The target is an archaeal ArnR1-like winged helix-turn-helix domain-containing protein.

Target sequence: MVVAKYRPAIKIVLKLLECISKGQSKGRALKTHIIQCANLKTTSAEKYINMLKDAGYIEEKRLAWGAREVIVFELTPLGKSRYEWFKTINDELFVLNEWASE

Starting minibinder sequence: SEEILQEFKEEAEGLIRELLGGYISQETLERYIQLIKDAEDEADVDQRAIIVLMAVPLTPETAEEFRRRYMKVLKRILRKAEEEARQ

Predicted starting complex, target first:
């Protein structure tokens, strides 16, 4: 068990939603960009991305780019709603600051 | 340790029943409880508990209360695991 740098699942989820939202506002939330933004290993990111898709928080879309297709993610209305709830609360909570300072 | 893992499972199950049970059917509640029981380690309990939280259509207030209480549980569990490893 990695005690010193454990990252709670809720913080990972919130970061991924944030990264997807930022990617969308800049045009596209590409998988590789989201993984880099959230600072996750690819295998861990894929697990959480699948969780978010199964929960209905994000959707995978294919976009045409010339002769290619690229895969992007978009927040669903439910995903945006849950992110805004937790984001607002997290900005005010001692608990998240305490976890961040570890 | 297996004792710490069981404690974490019991705490997570209790929170799910208390705070989320009123939003879902008894059948769905028991399926979510089984997800927790099936967890292999503490990180798995954490991941499964967050999956359950994400799946339930909660009010903002209930979702925040679950998160707040759950994070206190998680901190206690991690502290116990650290103390056990140092002894």
């Amino acid at each position: 068990m990695v005690v010193a740098k454990y990252r709670p699942a809720i913080k990972i989820v919130l970061k991924l939603l944030e990264c997807i939202s930022k990617g969308q506002s800049k045009g596209r939330a590409l998988k590789t960009h989201i993984i880099q933004c959230a600072n996750l290993k690819t295998t861990s990111a894929e697990k959480y991305i699948n969780m978010l898709k199964d929960a209905g928080y994000i959707e995978e879309k294919r976009l045409a780019w010339g002769a290619r297709e690229v895969i992007v993610f978009e927040l669903t209305p439910l995903g945006k709603s849950r992110y805004e709830w937790f984001k607002t609360i997290n900005d005010e909570l001692f608990v998240l600051n305490e976890w961040a300072s570890e | 340790s297996e004792e710490i893992l069981q404690e974490f499972k019991e705490e997570a199950e209790g929170l799910i029943r208390e705070l989320l049970g009123g939003y879902i059917s008894q059948e769905t509640l028991e399926r979510y409880i089984q997800l927790i029981k099936d967890a292999e380690d503490e990180a798995d309990v954490d991941q499964r508990a967050i999956i359950v939280l994400m799946a339930v259509p909660l009010t903002p207030e209930t979702a925040e209360e679950f998160r707040r209480r759950y994070m206190k549980v998680l901190k206690r569990i991690l502290r116990k695991a650290e103390e056990e490893a140092r002894q």

All structures and outcomes here are computed predictions; nothing has been measured.

## Step 1: Met71→Asn

Met71, in the binder's fourth helix, rests against the target's Pro8, Ile10 and Trp99. Does Met71→Asn make this a weaker binder?

No, predicted binding is about the same, and the starting design stays. Asparagine keeps the contact with target Trp99 and trades the other two for Leu96, suggesting that methionine's particular packing is dispensable.

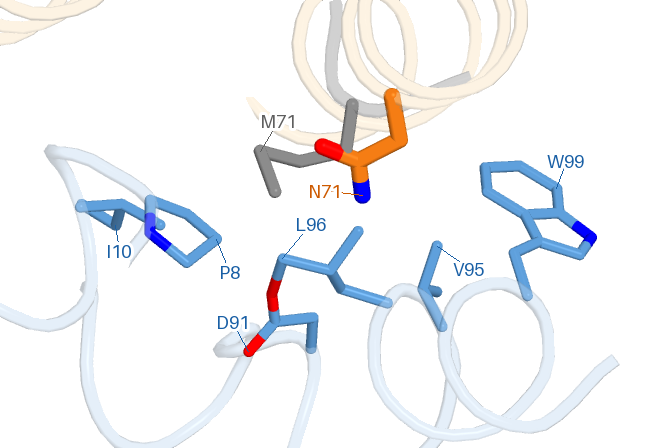
Met71→Asn near target Pro8, Ile10, Leu96 and Trp99, with the old side chain gray, the new one orange and target residues blue. Throughout, dashed lines are the polar contacts of just the one model drawn; the text follows the consensus of the predictions, so the two can differ.

## Step 2: Leu78→Glu

Further along that helix, Leu78 lies against the target's Tyr6 and Trp99. What does Leu78→Glu mean for binding?

Predicted binding is reduced, so leucine stays. The variant cannot be placed reliably on the target, leaving its contacts unknown. A charged carboxylate is probably a poor substitute for a hydrocarbon beside two aromatic rings.

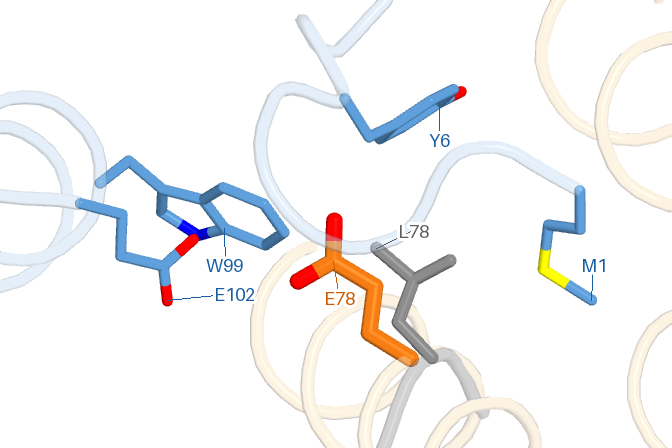
Leu78→Glu laid onto the earlier design's pose, with target Met1, Tyr6, Trp99 and Glu102.

## Step 3: Asp46→Ile

Asp46, in the binder's third helix, hydrogen-bonds to the target's Tyr6 and to the backbone of its Ala9, while also resting against that alanine. Is Asp46→Ile an improvement over the best design so far?

No, it is predicted to be far worse, and aspartate stays. No trustworthy bound arrangement emerges. Isoleucine's side chain can make neither hydrogen bond, which plausibly accounts for the loss.

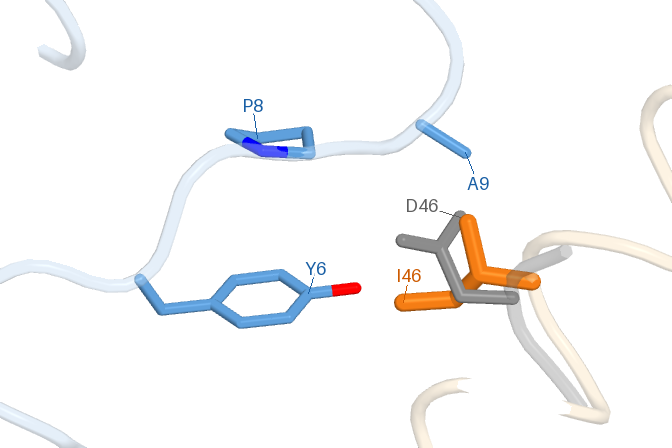
Asp46→Ile laid onto the earlier design's pose, with target Tyr6, Pro8 and Ala9.

## Step 4: Ile51→Tyr

The binder's Ile51, also in the third helix, touches the target's Met51. Does Ile51→Tyr leave binding intact?

Yes, and predicted binding improves greatly, making this the best design so far. Tyrosine still meets target Met51, and later modelling of this design with one more mutation shows it hydrogen-bonding to target Asp54. Elsewhere, binder Ala43 gains contact with target Tyr6 and binder Met71 with target Leu93, while binder Arg67 leaves target Ile10. A longer, polar-tipped side chain may suit a spot where methionine neighbors an acid, and removing isoleucine's branch near the backbone may help the helix.

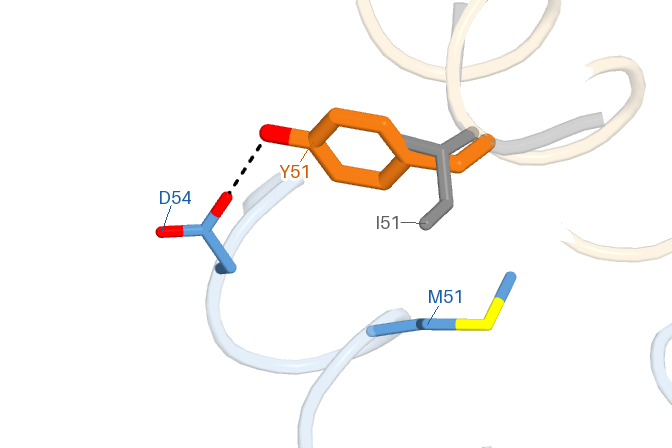
Ile51→Tyr with target Met51 and Asp54.

## Step 5: Arg67→Leu

With Tyr51 in place, the binder's Arg67, in the fourth helix, leans on target Ile89. Does the Arg67→Leu variant bind more tightly than the best design so far?

Yes, it is predicted to bind more tightly, and the mutation is carried forward with Tyr51. Leucine nestles among the target's Ile10, Phe86 and Ile89. Binder Met54 gains target Leu52, although binder Ala63 and Met71 lose target Trp85 and Leu93, respectively. This oily patch probably accepts a nonpolar side chain more readily than a charged one.

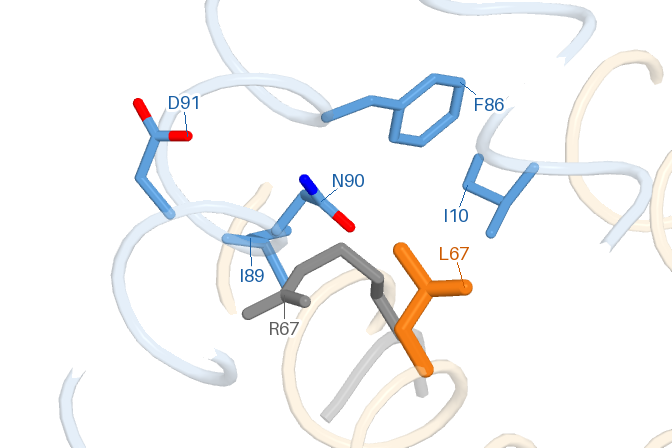
Arg67→Leu with target Ile10, Phe86 and Ile89.

## Step 6: Leu67→Phe

The binder's Leu67 now contacts the target's Ile10, Phe86 and Ile89. What is the likely effect of Leu67→Phe?

No real change in binding is predicted, so leucine remains. The ring keeps those partners and reaches target Asn90 and Leu93, while binder Ala63 regains target Trp85. Once this position is hydrophobic, extra contact seems to add little.

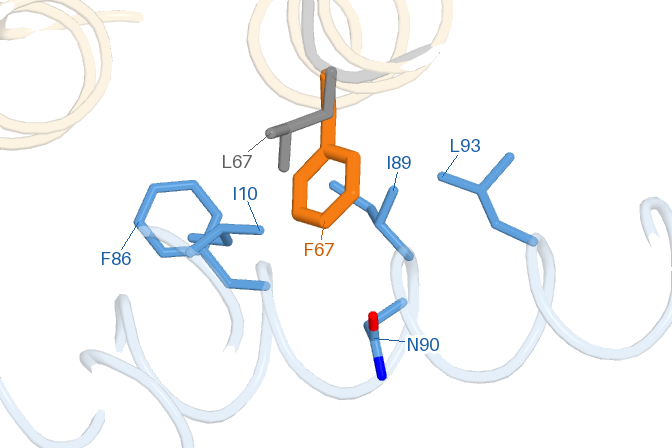
Leu67→Phe with target Ile10, Phe86, Ile89, Asn90 and Leu93.

## Step 7: Leu67→Val

Leu67→Val shortens the same binder side chain, which lies against target Ile10, Phe86 and Ile89. Does it weaken binding?

No, computed binding is essentially unchanged, and leucine is retained. Valine touches the target's Ile89 and Leu93. Since three nonpolar residues of different sizes fare alike, the gain over arginine likely owes more to chemistry than to exact fit.

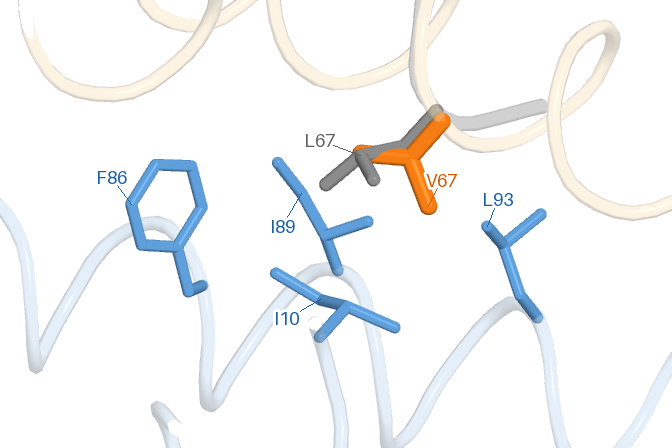
Leu67→Val with target Ile10, Phe86, Ile89 and Leu93.

## Step 8: Pro60→Arg

Pro60, at the start of the binder's fourth helix, sits against target Trp85. What is the consequence of Pro60→Arg for binding?

Predicted binding is unaltered, and proline stays. Arginine contacts the target's Trp85 and Ile89, hydrogen-bonds to its Thr88 and forms a salt bridge with its Glu92. These interactions may only repay the cost of immobilizing a flexible side chain and displacing its water.

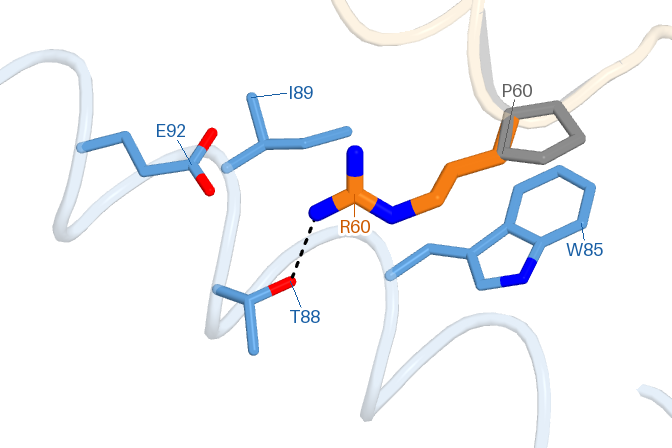
Pro60→Arg with target Trp85, Thr88, Ile89 and Glu92.

## Step 9: Tyr51→Val

In the best design so far, the binder's Tyr51 touches target Met51 and Asp54, hydrogen-bonding to the latter. Is Tyr51→Val an improvement?

No, predicted binding falls, so tyrosine is kept. Valine reaches only target Met51. Binder Gln47 gains a hydrogen bond to target Tyr48, and binder Leu78 loses target Val3. Like the original isoleucine, valine branches near the backbone and offers the target's Asp54 nothing polar, which may explain why both trail tyrosine.

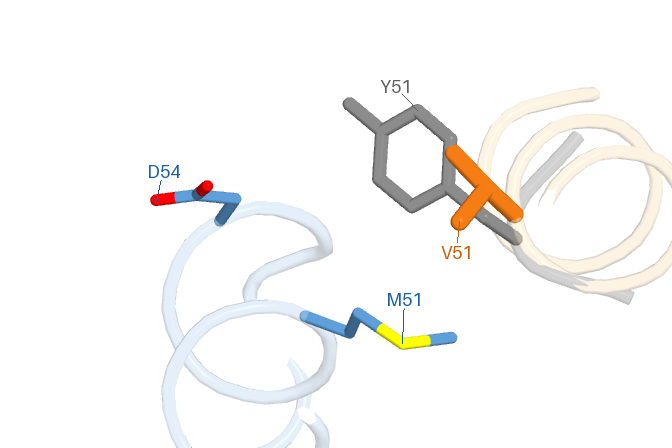
Tyr51→Val with target Met51 and Asp54.

## Step 10: Lys75→Glu

Lys75, in the binder's fourth helix, forms a salt bridge with target Glu98 in the starting design but now only grazes the target's Glu98, Trp99 and Ala100. Does Lys75→Glu leave binding intact?

Yes, modelled binding is essentially untouched, and lysine stays. Glutamate makes no lasting contact with the target, so the reversed charge can probably remain in water at little cost.

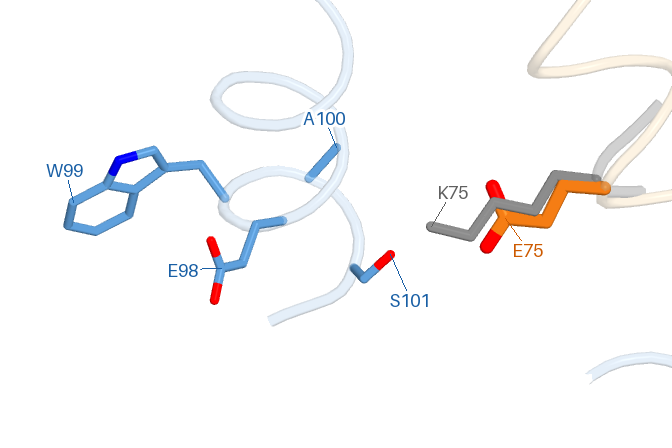
Lys75→Glu with target Glu98, Trp99, Ala100 and Ser101.

## Step 11: Gln47→Met

Gln47, in the binder's third helix, lies against the target's Tyr48 and Met51. Does the Gln47→Met variant bind more tightly than the best design so far?

No, predicted binding is much the same, and glutamine remains. Methionine keeps both partners and adds target Lys47. The two side chains are similar in length and may cover this surface about equally well.

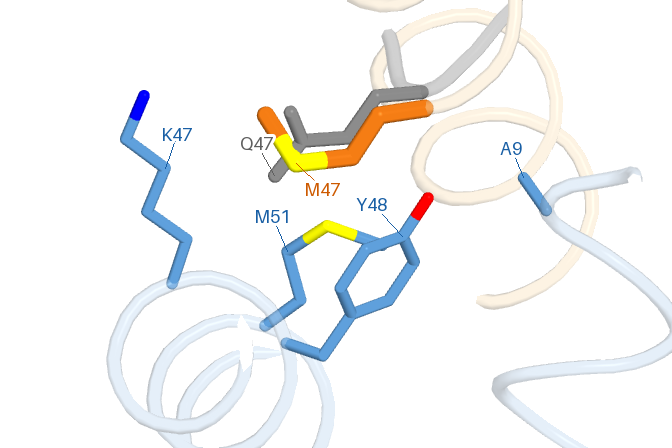
Gln47→Met with target Ala9, Lys47, Tyr48 and Met51.

## Step 12: Leu58→Met

Leu58, in the loop between the binder's third and fourth helices, rests on target Trp85. What is Leu58→Met likely to do?

No real change in binding is expected, so leucine stays. Methionine only brushes the target's Arg82 and Trp85, while binder Ala63 picks up contact with that tryptophan, perhaps compensating for the looser fit.

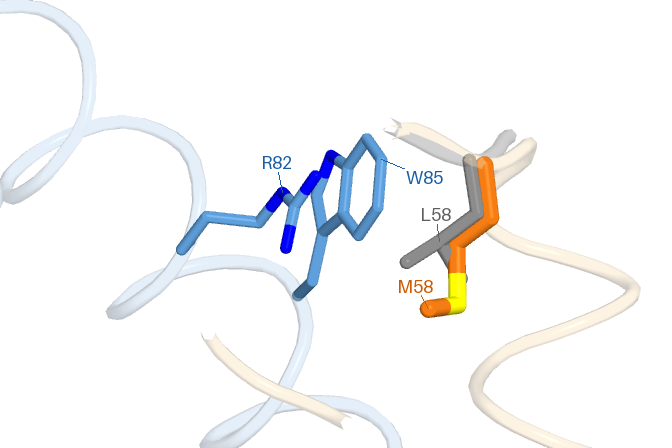
Leu58→Met with target Arg82 and Trp85.

## Step 13: Met71→Asn

In the binder carrying Tyr51 and Leu67, Met71 still meets target Pro8, Ile10 and Trp99. Does Met71→Asn weaken binding in this setting?

No, predicted binding again holds level, and methionine is retained. Asparagine touches only target Trp99, and binder Leu74 loses target Tyr6. As in step 1, methionine's contacts appear to contribute less than their extent suggests.

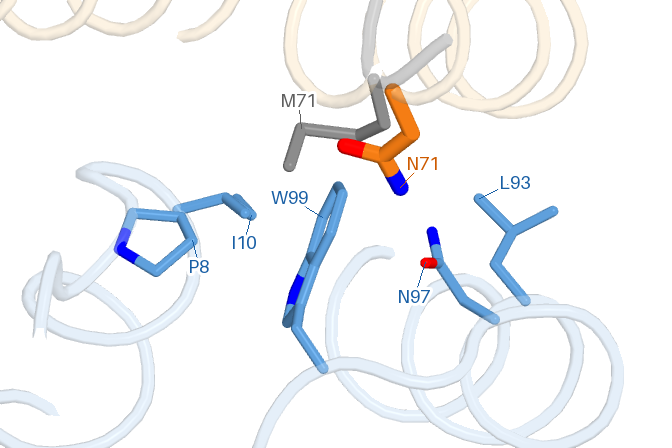
Met71→Asn with target Pro8, Ile10, Leu93 and Trp99.

## Step 14: Asp46→Ser

The binder's Asp46 sits against target Tyr6 and Ala9, hydrogen-bonding to the tyrosine and to the alanine's backbone. How does Asp46→Ser affect binding?

Predicted binding is sharply reduced, so aspartate stays. Serine keeps the hydrogen bond to target Tyr6 but loses Ala9 entirely. Binder Ile50 also parts from target Ile10, and binder Met71 from target Pro8. Together with the isoleucine result, this suggests that polarity alone is insufficient, and that the carboxylate's reach to the target backbone anchors the surrounding packing.

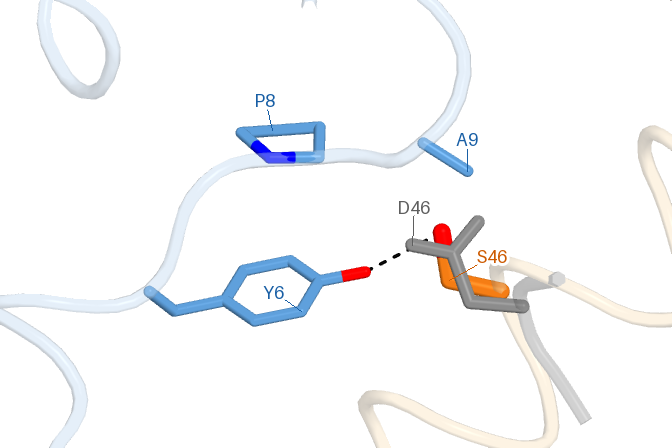
Asp46→Ser with target Tyr6, Pro8 and Ala9.

## Step 15: Tyr51→Lys

The binder's Tyr51 lies across target Met51 and hydrogen-bonds to target Asp54. Does Tyr51→Lys improve on the best design so far?

No, it is predicted to be on par, and tyrosine remains. Lysine merely skims both residues, and binder Gln47 loses target Met51. Neither the ring nor its hydrogen bond therefore seems essential. Unlike valine and isoleucine, lysine is long and helix-friendly, and its positive tip may be attracted to target Asp54.

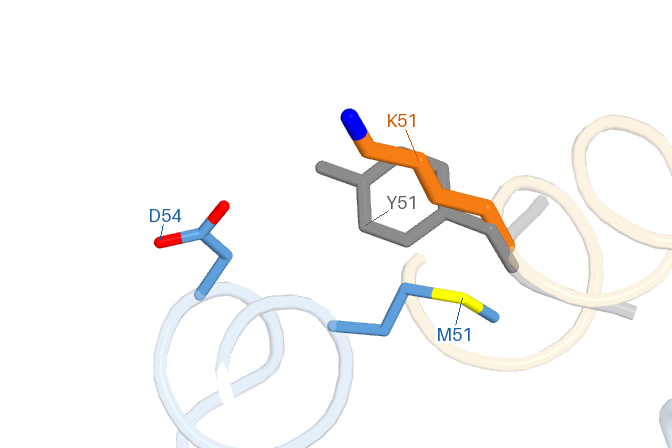
Tyr51→Lys with target Met51 and Asp54.

## Step 16: Met71→His

Met71→His places a polar ring where the binder's methionine meets target Pro8, Ile10 and Trp99. Is binding left intact?

Yes, computed binding hardly moves, and methionine stays. Histidine contacts the target's Leu93 and Trp99, while binder Leu74 loses target Tyr6. Every residue tried here touches target Trp99, which may be all this position needs.

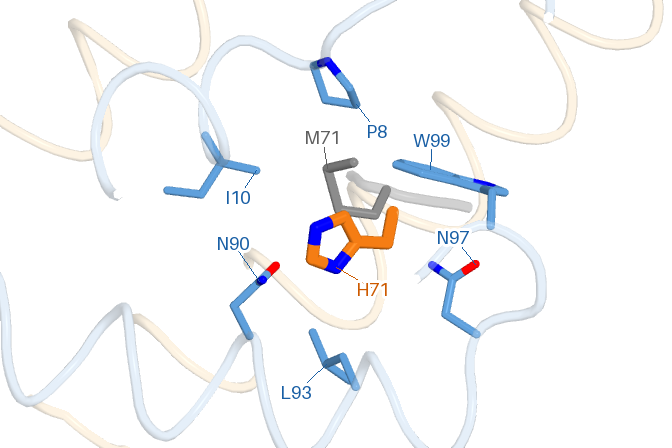
Met71→His with target Pro8, Ile10, Leu93 and Trp99.

## Step 17: Arg79→Leu

Arg79, late in the binder's fourth helix, makes only glancing contact with target Val3. Does Arg79→Leu give tighter binding than the best design so far?

No, predicted binding is essentially unchanged, and arginine is kept. Leucine does settle against target Val3, but a small hydrophobic contact at the rim probably counts for little.

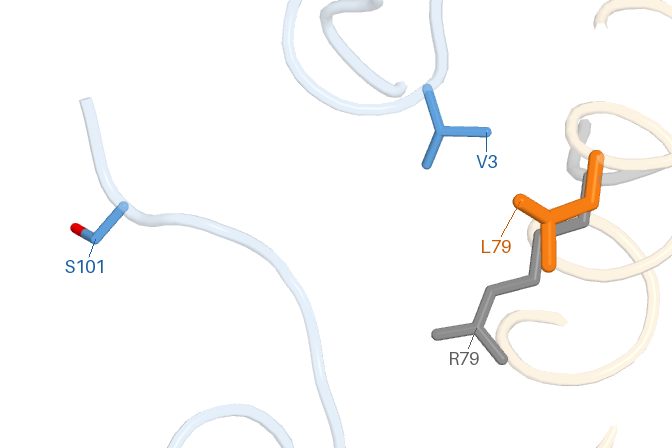
Arg79→Leu with target Val3 and Ser101.

## Step 18: Lys75→Met

The binder's Lys75 scarcely reaches the target's Glu98, Trp99 and Ala100. What effect is Lys75→Met likely to have?

No real change in binding is predicted, so lysine stays. Methionine just grazes target Pro8. With positive, negative and nonpolar residues faring alike, this position appears peripheral.

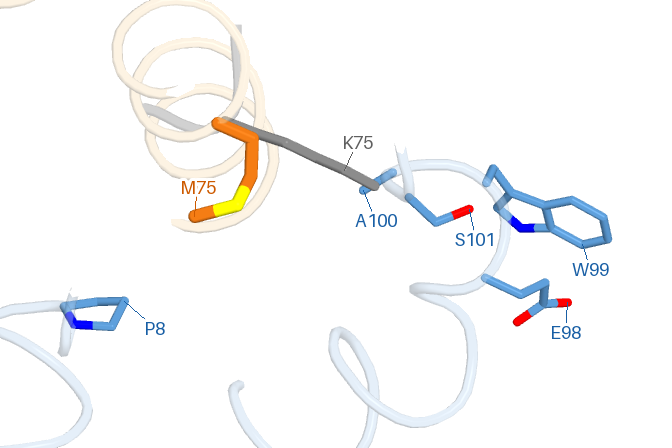
Lys75→Met with target Pro8, Glu98, Trp99 and Ala100.

## The best design and what the target wants

The best design overall carries Ile51→Tyr + Arg67→Leu. It is predicted to bind far better than the starting design, and its interface is modelled with confidence.

Final sequence: SEEILQEFKEEAEGLIRELLGGYISQETLERYIQLIKDAEDEADVDQRAIYVLMAVPLTPETAEEFLRRYMKVLKRILRKAEEEARQ

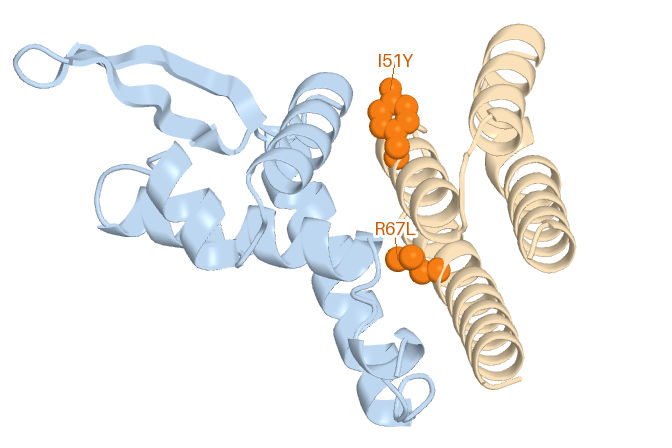
The whole final complex, with the target pale blue, the binder pale orange and the side chains changed by Ile51→Tyr + Arg67→Leu as orange spheres.

The predictions strongly favor aspartate at binder position 46, hydrogen-bonded to the target's Tyr6 and Ala9 backbone. At binder position 51 they favor a long side chain with a polar or positive tip, tyrosine or lysine, beside target Met51 and Asp54. Binder position 67 does best with a hydrophobic residue facing the target's Ile10, Phe86 and Ile89, with leucine, phenylalanine and valine serving about equally. Leucine is preferred to glutamate at binder position 78, next to target Tyr6.

The binder's Ile50, Leu53 and Met54 add hydrophobic packing, and the backbones of its Met54 and Val56 hydrogen-bond to target Tyr57 and Arg82, respectively, though no step tests their importance. Binder positions 47, 58, 60, 71, 75 and 79 tolerate the mutations tried, and extra contacts there bring no predicted gain.

The predictions argue against isoleucine or serine at binder position 46, valine or isoleucine at 51, arginine at 67 and glutamate at 78.